# Designing a nanobody against nucleoid-associated protein A9Q86_08975

Target, from Flavobacteriales: MFGDMMGMMGKLKETQKKVEATKERLHNVLIDMNSHDEKVKVTITANRTLKSITIDDELLQDKDMLEDYLILTINKAIARATTVHETEVSAVAKEGMPNIPGMDMFK

Starting nanobody, numbered sequentially along the chain: QVQLVESGGGLVQAGGSLRLSCAASGRYFSYLTMAWFRQAPGKEREFVAAVSRSGSTNYADSVKGRFTISRDNAKNTVFLQMNSLKPEDTAVYYCAASLVGDDGRDVDDYDYWGQGTQVTVSS

All structures and binding effects here come from computation, not measurement.

## Variant 1

The nanobody's swaps are threonine 33 to isoleucine and glycine 101 to phenylalanine. Thr33 grazes target His36, while Gly101 in CDR3 makes backbone hydrogen bonds to target Asn34 and His36. Does predicted binding go up, go down or stay flat?

Down, so the starting design remains the parent. No reliable pose emerges; a bulky ring may crowd that close backbone approach.

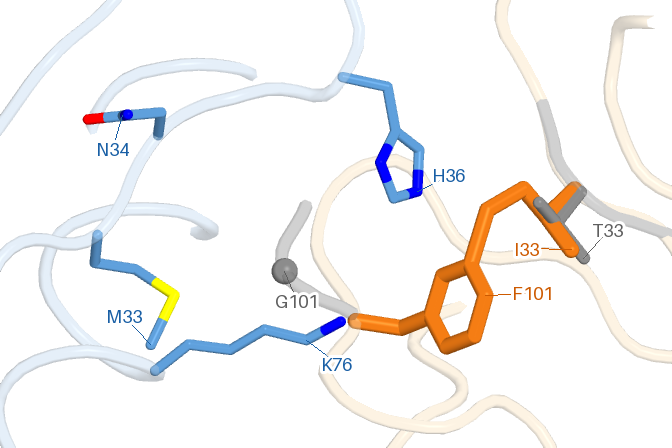
Glycine 101 to phenylalanine and threonine 33 to isoleucine near target Asn34 and His36, with old side chains gray, new ones orange and target residues blue. Only one of the repeated predictions is pictured each time, with dashes for its possible hydrogen bonds; the text goes by what most predictions agree on, which may be fewer bonds.

## Variant 2

This variant takes tyrosine 31 to arginine, threonine 33 to serine and valine 100 to tryptophan. Tyr31 rests on target Asp37, Thr33 brushes His36, and Val100 nestles among target Met33, Ser35, Leu72, Thr73 and Lys76. Keep, cut or indifferent?

Cut; predicted binding worsens. The pose is uncertain, and tryptophan may be too large here.

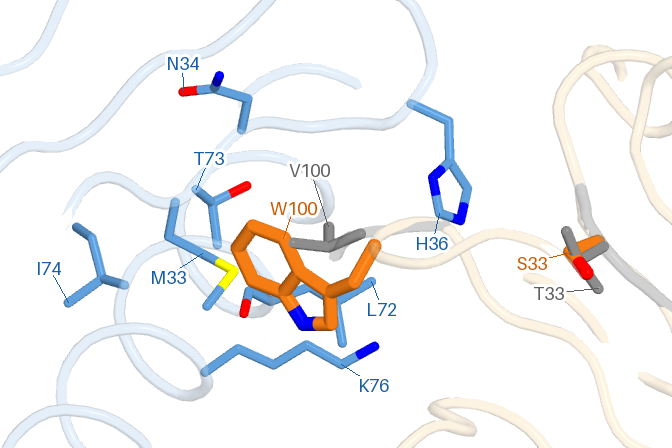
Valine 100 to tryptophan and threonine 33 to serine, with target Met33, His36 and Leu72.

## Variant 3

Leucine 99 to phenylalanine comes with valine 100 to threonine. Both old residues touch target Leu72, and Leu99 also meets Tyr69. Is binding expected to fall?

Yes, it falls, with no dependable pose. Threonine may be too polar for this largely hydrophobic patch.

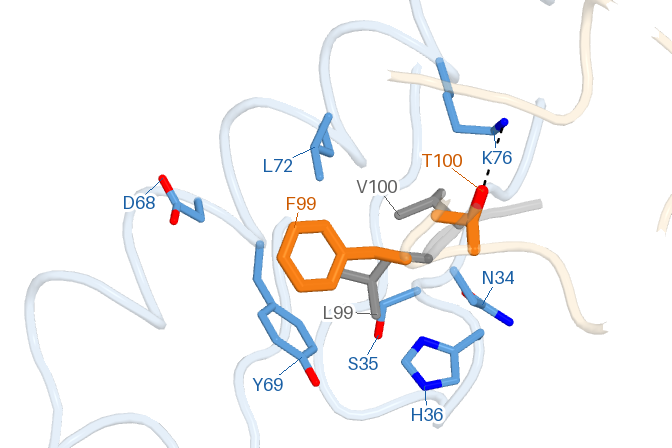
Valine 100 to threonine and leucine 99 to phenylalanine, beside target Tyr69 and Leu72.

## Variant 4

The swaps are tyrosine 31 to phenylalanine, serine 98 to alanine and glycine 101 to serine. Tyr31 touches target Asp37; the other two hydrogen-bond to His36. Is the nanobody predicted to bind better?

No, worse. Its placement is unclear, though losing Ser98's hydroxyl could cost a hydrogen bond.

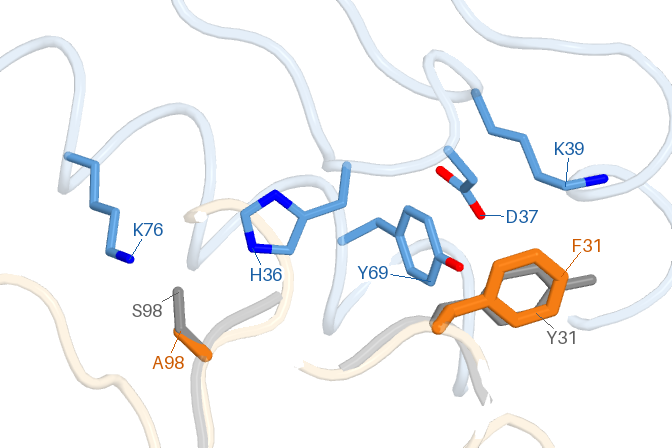
Tyrosine 31 to phenylalanine and serine 98 to alanine, near target His36 and Asp37.

## Variant 5

Glycine 26 to arginine changes a CDR1 residue with no steady target contact. Would it help or hurt the modelled interaction?

Help, and this becomes the parent. Arg26 forms salt bridges with target Asp64 and Asp68, so complementing the acidic helix probably explains the gain. The pose shifts, and Val100 replaces Leu99 in pairing with the backbone of target His36.

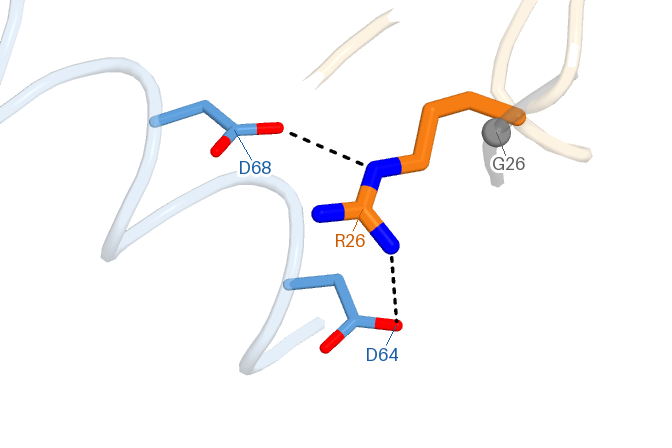
Glycine 26 to arginine, with target Asp64 and Asp68.

## Variant 6

This variant combines tyrosine 28 to lysine, aspartate 102 to threonine and aspartate 111 to isoleucine. Tyr28 lies against target Asp64, Met65 and Asp68, Asp102 touches His36, and Asp111 forms a salt bridge with Lys76. Is predicted binding up, down or flat?

Far down, without a credible pose. Losing both the ring and the salt bridge could be responsible.

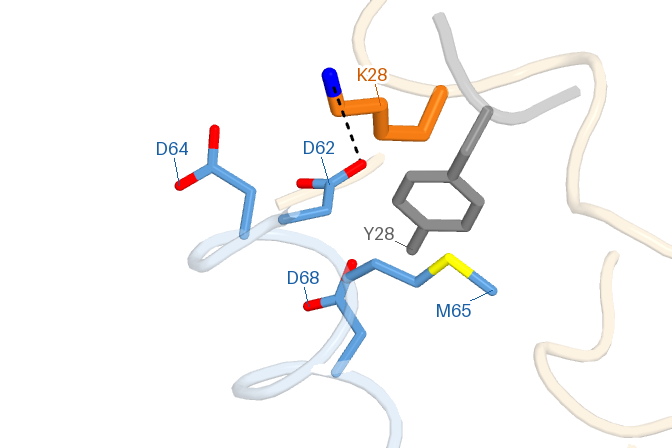
Tyrosine 28 to lysine, near target Asp64, Met65 and Asp68.

## Variant 7

The swaps are leucine 99 to phenylalanine, glycine 101 to proline and aspartate 102 to isoleucine. Leu99 contacts target Asp68, Tyr69 and Leu72; Gly101 skims His36, and Asp102 rests on it. Keep, cut or indifferent?

Cut; computed binding weakens. Phe99 reaches target Met65, Tyr69 and Leu72, but Pro101 and Ile102 make no lasting contact. Val100 loses its backbone bond to target His36, perhaps because proline constrains the loop.

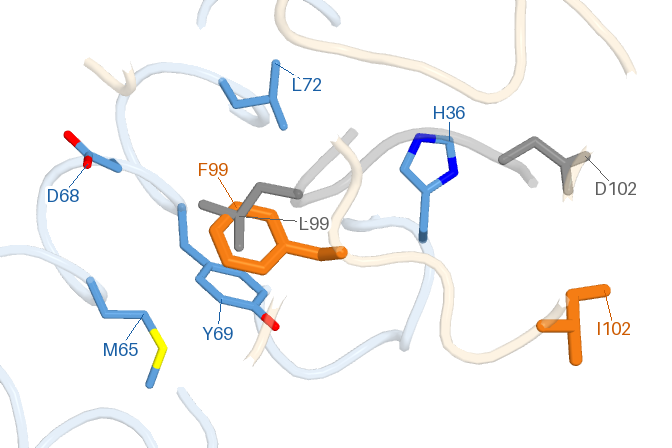
Leucine 99 to phenylalanine and aspartate 102 to isoleucine, with target His36, Tyr69 and Leu72.

## Variant 8

Arginine 26 to glycine joins glycine 101 to proline and aspartate 106 to serine. Arg26 pairs with target Asp64 and Asp68, Gly101 grazes His36, and Asp106 has no stable contact. Does predicted binding drop?

Yes, sharply, and no pose is trustworthy. Removing Arg26's salt bridges probably contributes.

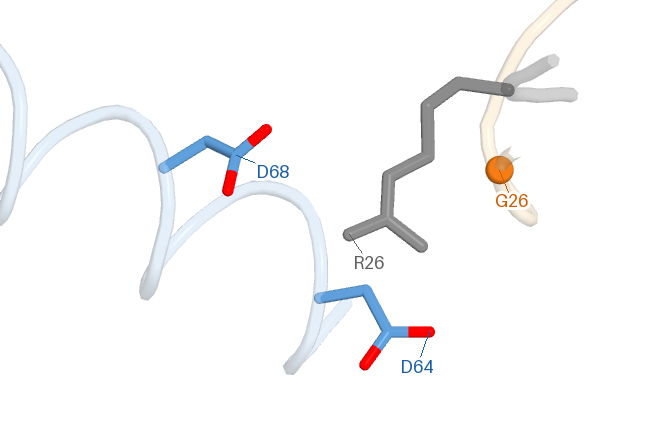
Arginine 26 to glycine, beside target Asp64 and Asp68.

## Variant 9

Tyrosine 28 to isoleucine replaces a ring that touches target Asp64 and Met65 and hydrogen-bonds to Asp68. Is binding expected to be better?

No, worse, with an unresolved pose. In this parent, the hydrogen bond may help position CDR1.

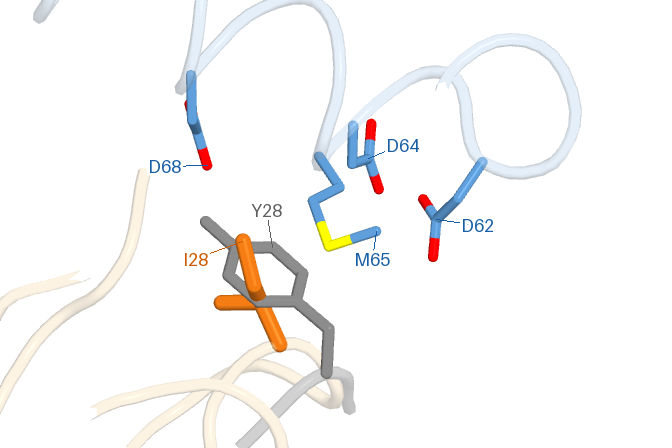
Tyrosine 28 to isoleucine, near target Met65 and Asp68.

## Variant 10

Arginine 53 to serine accompanies valine 100 to phenylalanine. Arg53 in CDR2 has no steady contact, while Val100 meets target Ser35, Tyr69, Leu72 and Lys76. Would the pair help or hurt?

Hurt, in the prediction. Ser53 grazes target His36, and Phe100 spans Met33, Asn34, Ser35, Leu72, Thr73 and Lys76. However, Arg26 loses its salt bridge to target Asp68, which may outweigh the broader packing.

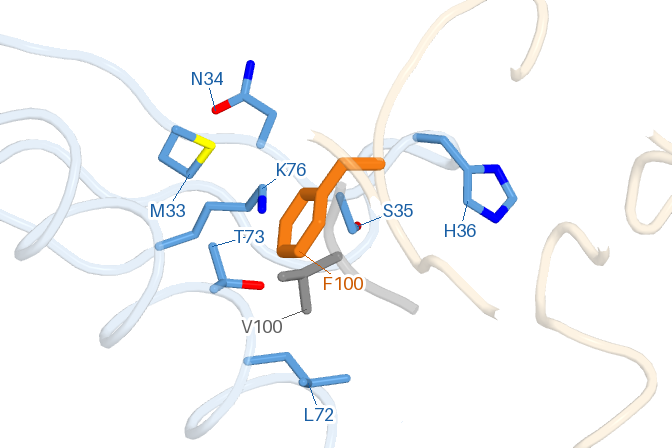
Valine 100 to phenylalanine, among target Met33, Leu72, Thr73 and Lys76.

## Variant 11

The swaps are glycine 101 to glutamate and tyrosine 112 to methionine. Gly101 brushes target His36, and Tyr112 leans on Leu72. Does modelled binding go up, go down or stay flat?

Steeply down, with no convincing pose. Methionine may cover target Leu72 poorly, or glutamate may not suit a largely acidic surface.

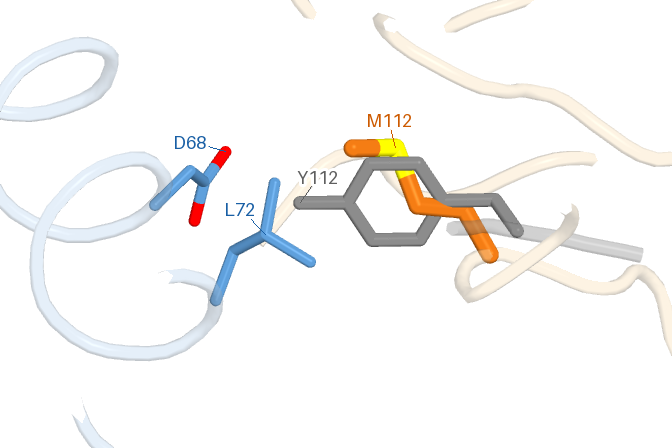
Tyrosine 112 to methionine, with target Asp68 and Leu72.

## Variant 12

This variant takes arginine 27 to valine, leucine 99 to threonine and valine 100 to tyrosine. Arg27 lightly touches target Asp62, while Leu99 and Val100 cover Tyr69 and Leu72. Keep, cut or indifferent?

Cut; predicted binding is far worse. The pose is doubtful, and two new hydroxyls may sit badly on the hydrophobic patch.

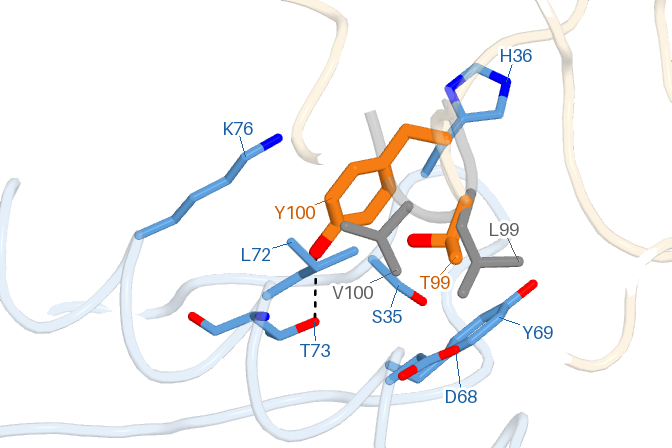
Valine 100 to tyrosine and leucine 99 to threonine, near target Tyr69 and Leu72.

## Variant 13

Tyrosine 28 to isoleucine, arginine 53 to serine and valine 100 to phenylalanine now come together. Tyr28 contacts target Asp64, Met65 and Asp68, Arg53 has no regular partner, and Val100 sits between Ser35 and the helix. Is binding expected to decline?

No, it rises, giving a new parent, although these swaps lost when split between variants 9 and 10. Ile28 meets target Met65, Asp68 and Tyr69, Ser53 skims His36, and Phe100 bridges the Met33 strand and the Leu72 helix. The pose shifts, with Arg26 leaving target Asp64. The smaller Ile28 may let CDR1 settle into a position that suits Phe100.

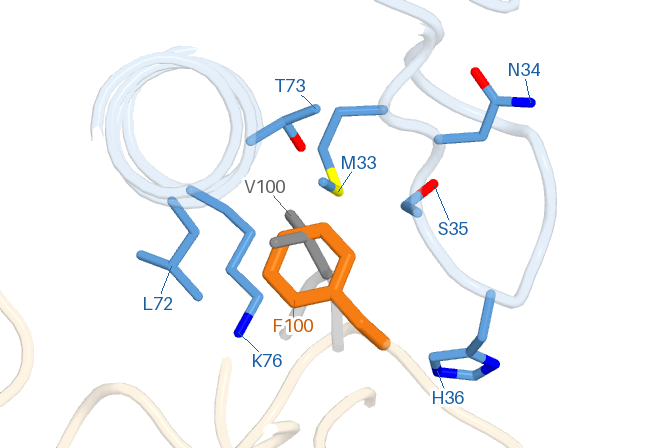
Valine 100 to phenylalanine, with target Met33, Ser35, Leu72 and Lys76.

## Variant 14

Phenylalanine 100 to leucine replaces the ring lying against target Met33, Asn34, Ser35, Leu72, Thr73 and Lys76. Is predicted binding better?

No, much worse, and no clear pose remains. Leucine probably cannot fill the site as the flat ring does in this parent.

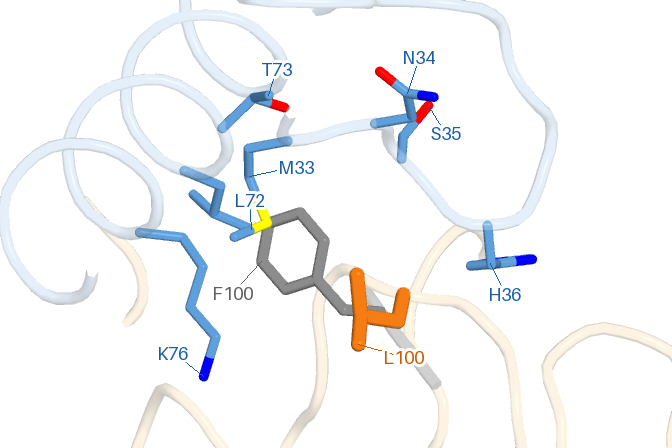
Phenylalanine 100 to leucine, among target Met33, Leu72 and Thr73.

## Variant 15

Threonine 33 to serine is paired with glycine 101 to serine. Thr33 has no steady contact, and Gly101 only grazes target His36. Would they help or hurt the computed interaction?

Help, and both carry forward. Neither serine adds a contact, so the cause is unclear. Elsewhere, Val2 gains packing against target Leu72 and Asp102 against His36, suggesting an indirect adjustment.

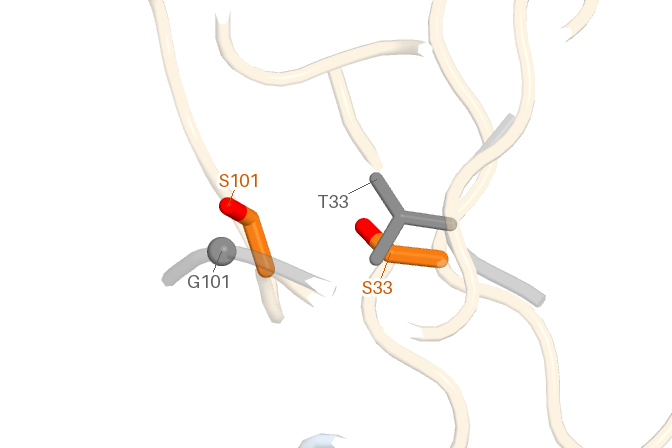
Glycine 101 to serine and threonine 33 to serine, with no target residue close enough to draw.

## Variant 16

The swaps are tyrosine 31 to histidine and aspartate 103 to glycine. Tyr31 touches target Met65 and Tyr69 and makes a backbone hydrogen bond with His36; Asp103 has no lasting contact. Is predicted binding up, down or flat?

Up, and both are kept. His31 preserves those contacts and adds a hydrogen bond to target Tyr69. That bond may explain the gain, though Gly103, still out of contact, could contribute.

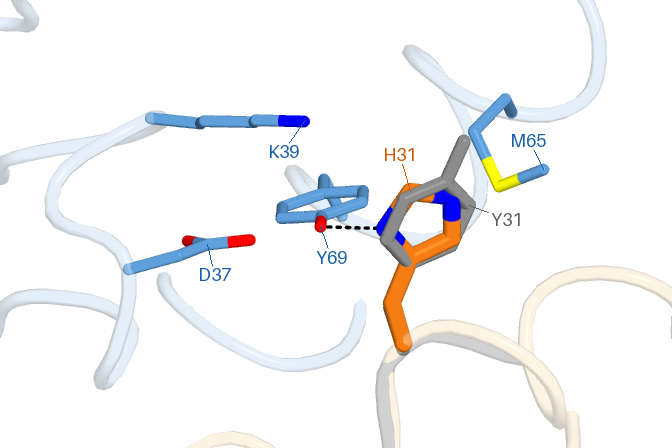
Tyrosine 31 to histidine, beside target Met65 and Tyr69.

## What this target wants

Variant 16 is the best overall, with a confidently modelled interface and far better predicted binding than the start.

Final sequence: QVQLVESGGGLVQAGGSLRLSCAASRRIFSHLSMAWFRQAPGKEREFVAAVSSSGSTNYADSVKGRFTISRDNAKNTVFLQMNSLKPEDTAVYYCAASLFSDGGRDVDDYDYWGQGTQVTVSS

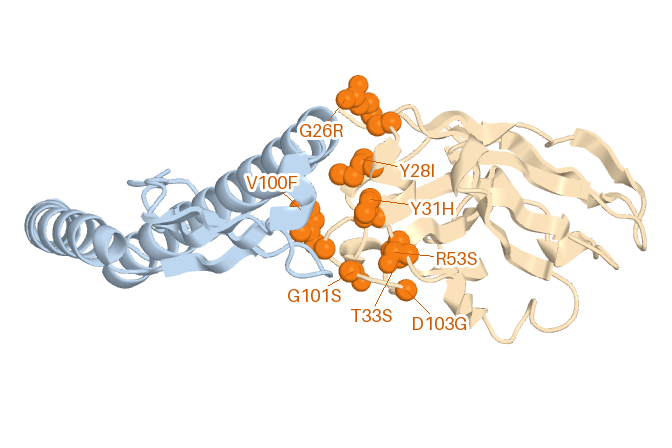
The final complex, with the target pale blue, the nanobody pale orange and side chains that differ from the start as orange spheres.

The predictions favor a hydrophobic center in CDR3. Leu99 covers target Tyr69 and Leu72 and pairs with the His36 backbone, Phe100 fills the space between strand and helix, and Tyr112 adds packing on target Leu72.

In CDR1, they favor compact, nonpolar Ile28 and a hydrogen-bonding ring, His31, against target Met65 and Tyr69. Ile28 and Phe100 pay off only in combination, tested alongside Ser53. Complementary charges flank this center: Arg26 with target Asp68, Arg27 with Asp62, and Asp111 with Lys76.

The predictions argue against leucine in place of Phe100. More tentatively, since these swaps came in groups, they disfavor polar or oversized residues at 99 and 100, bulky residues or proline at 101, and removing the flanking salt bridges.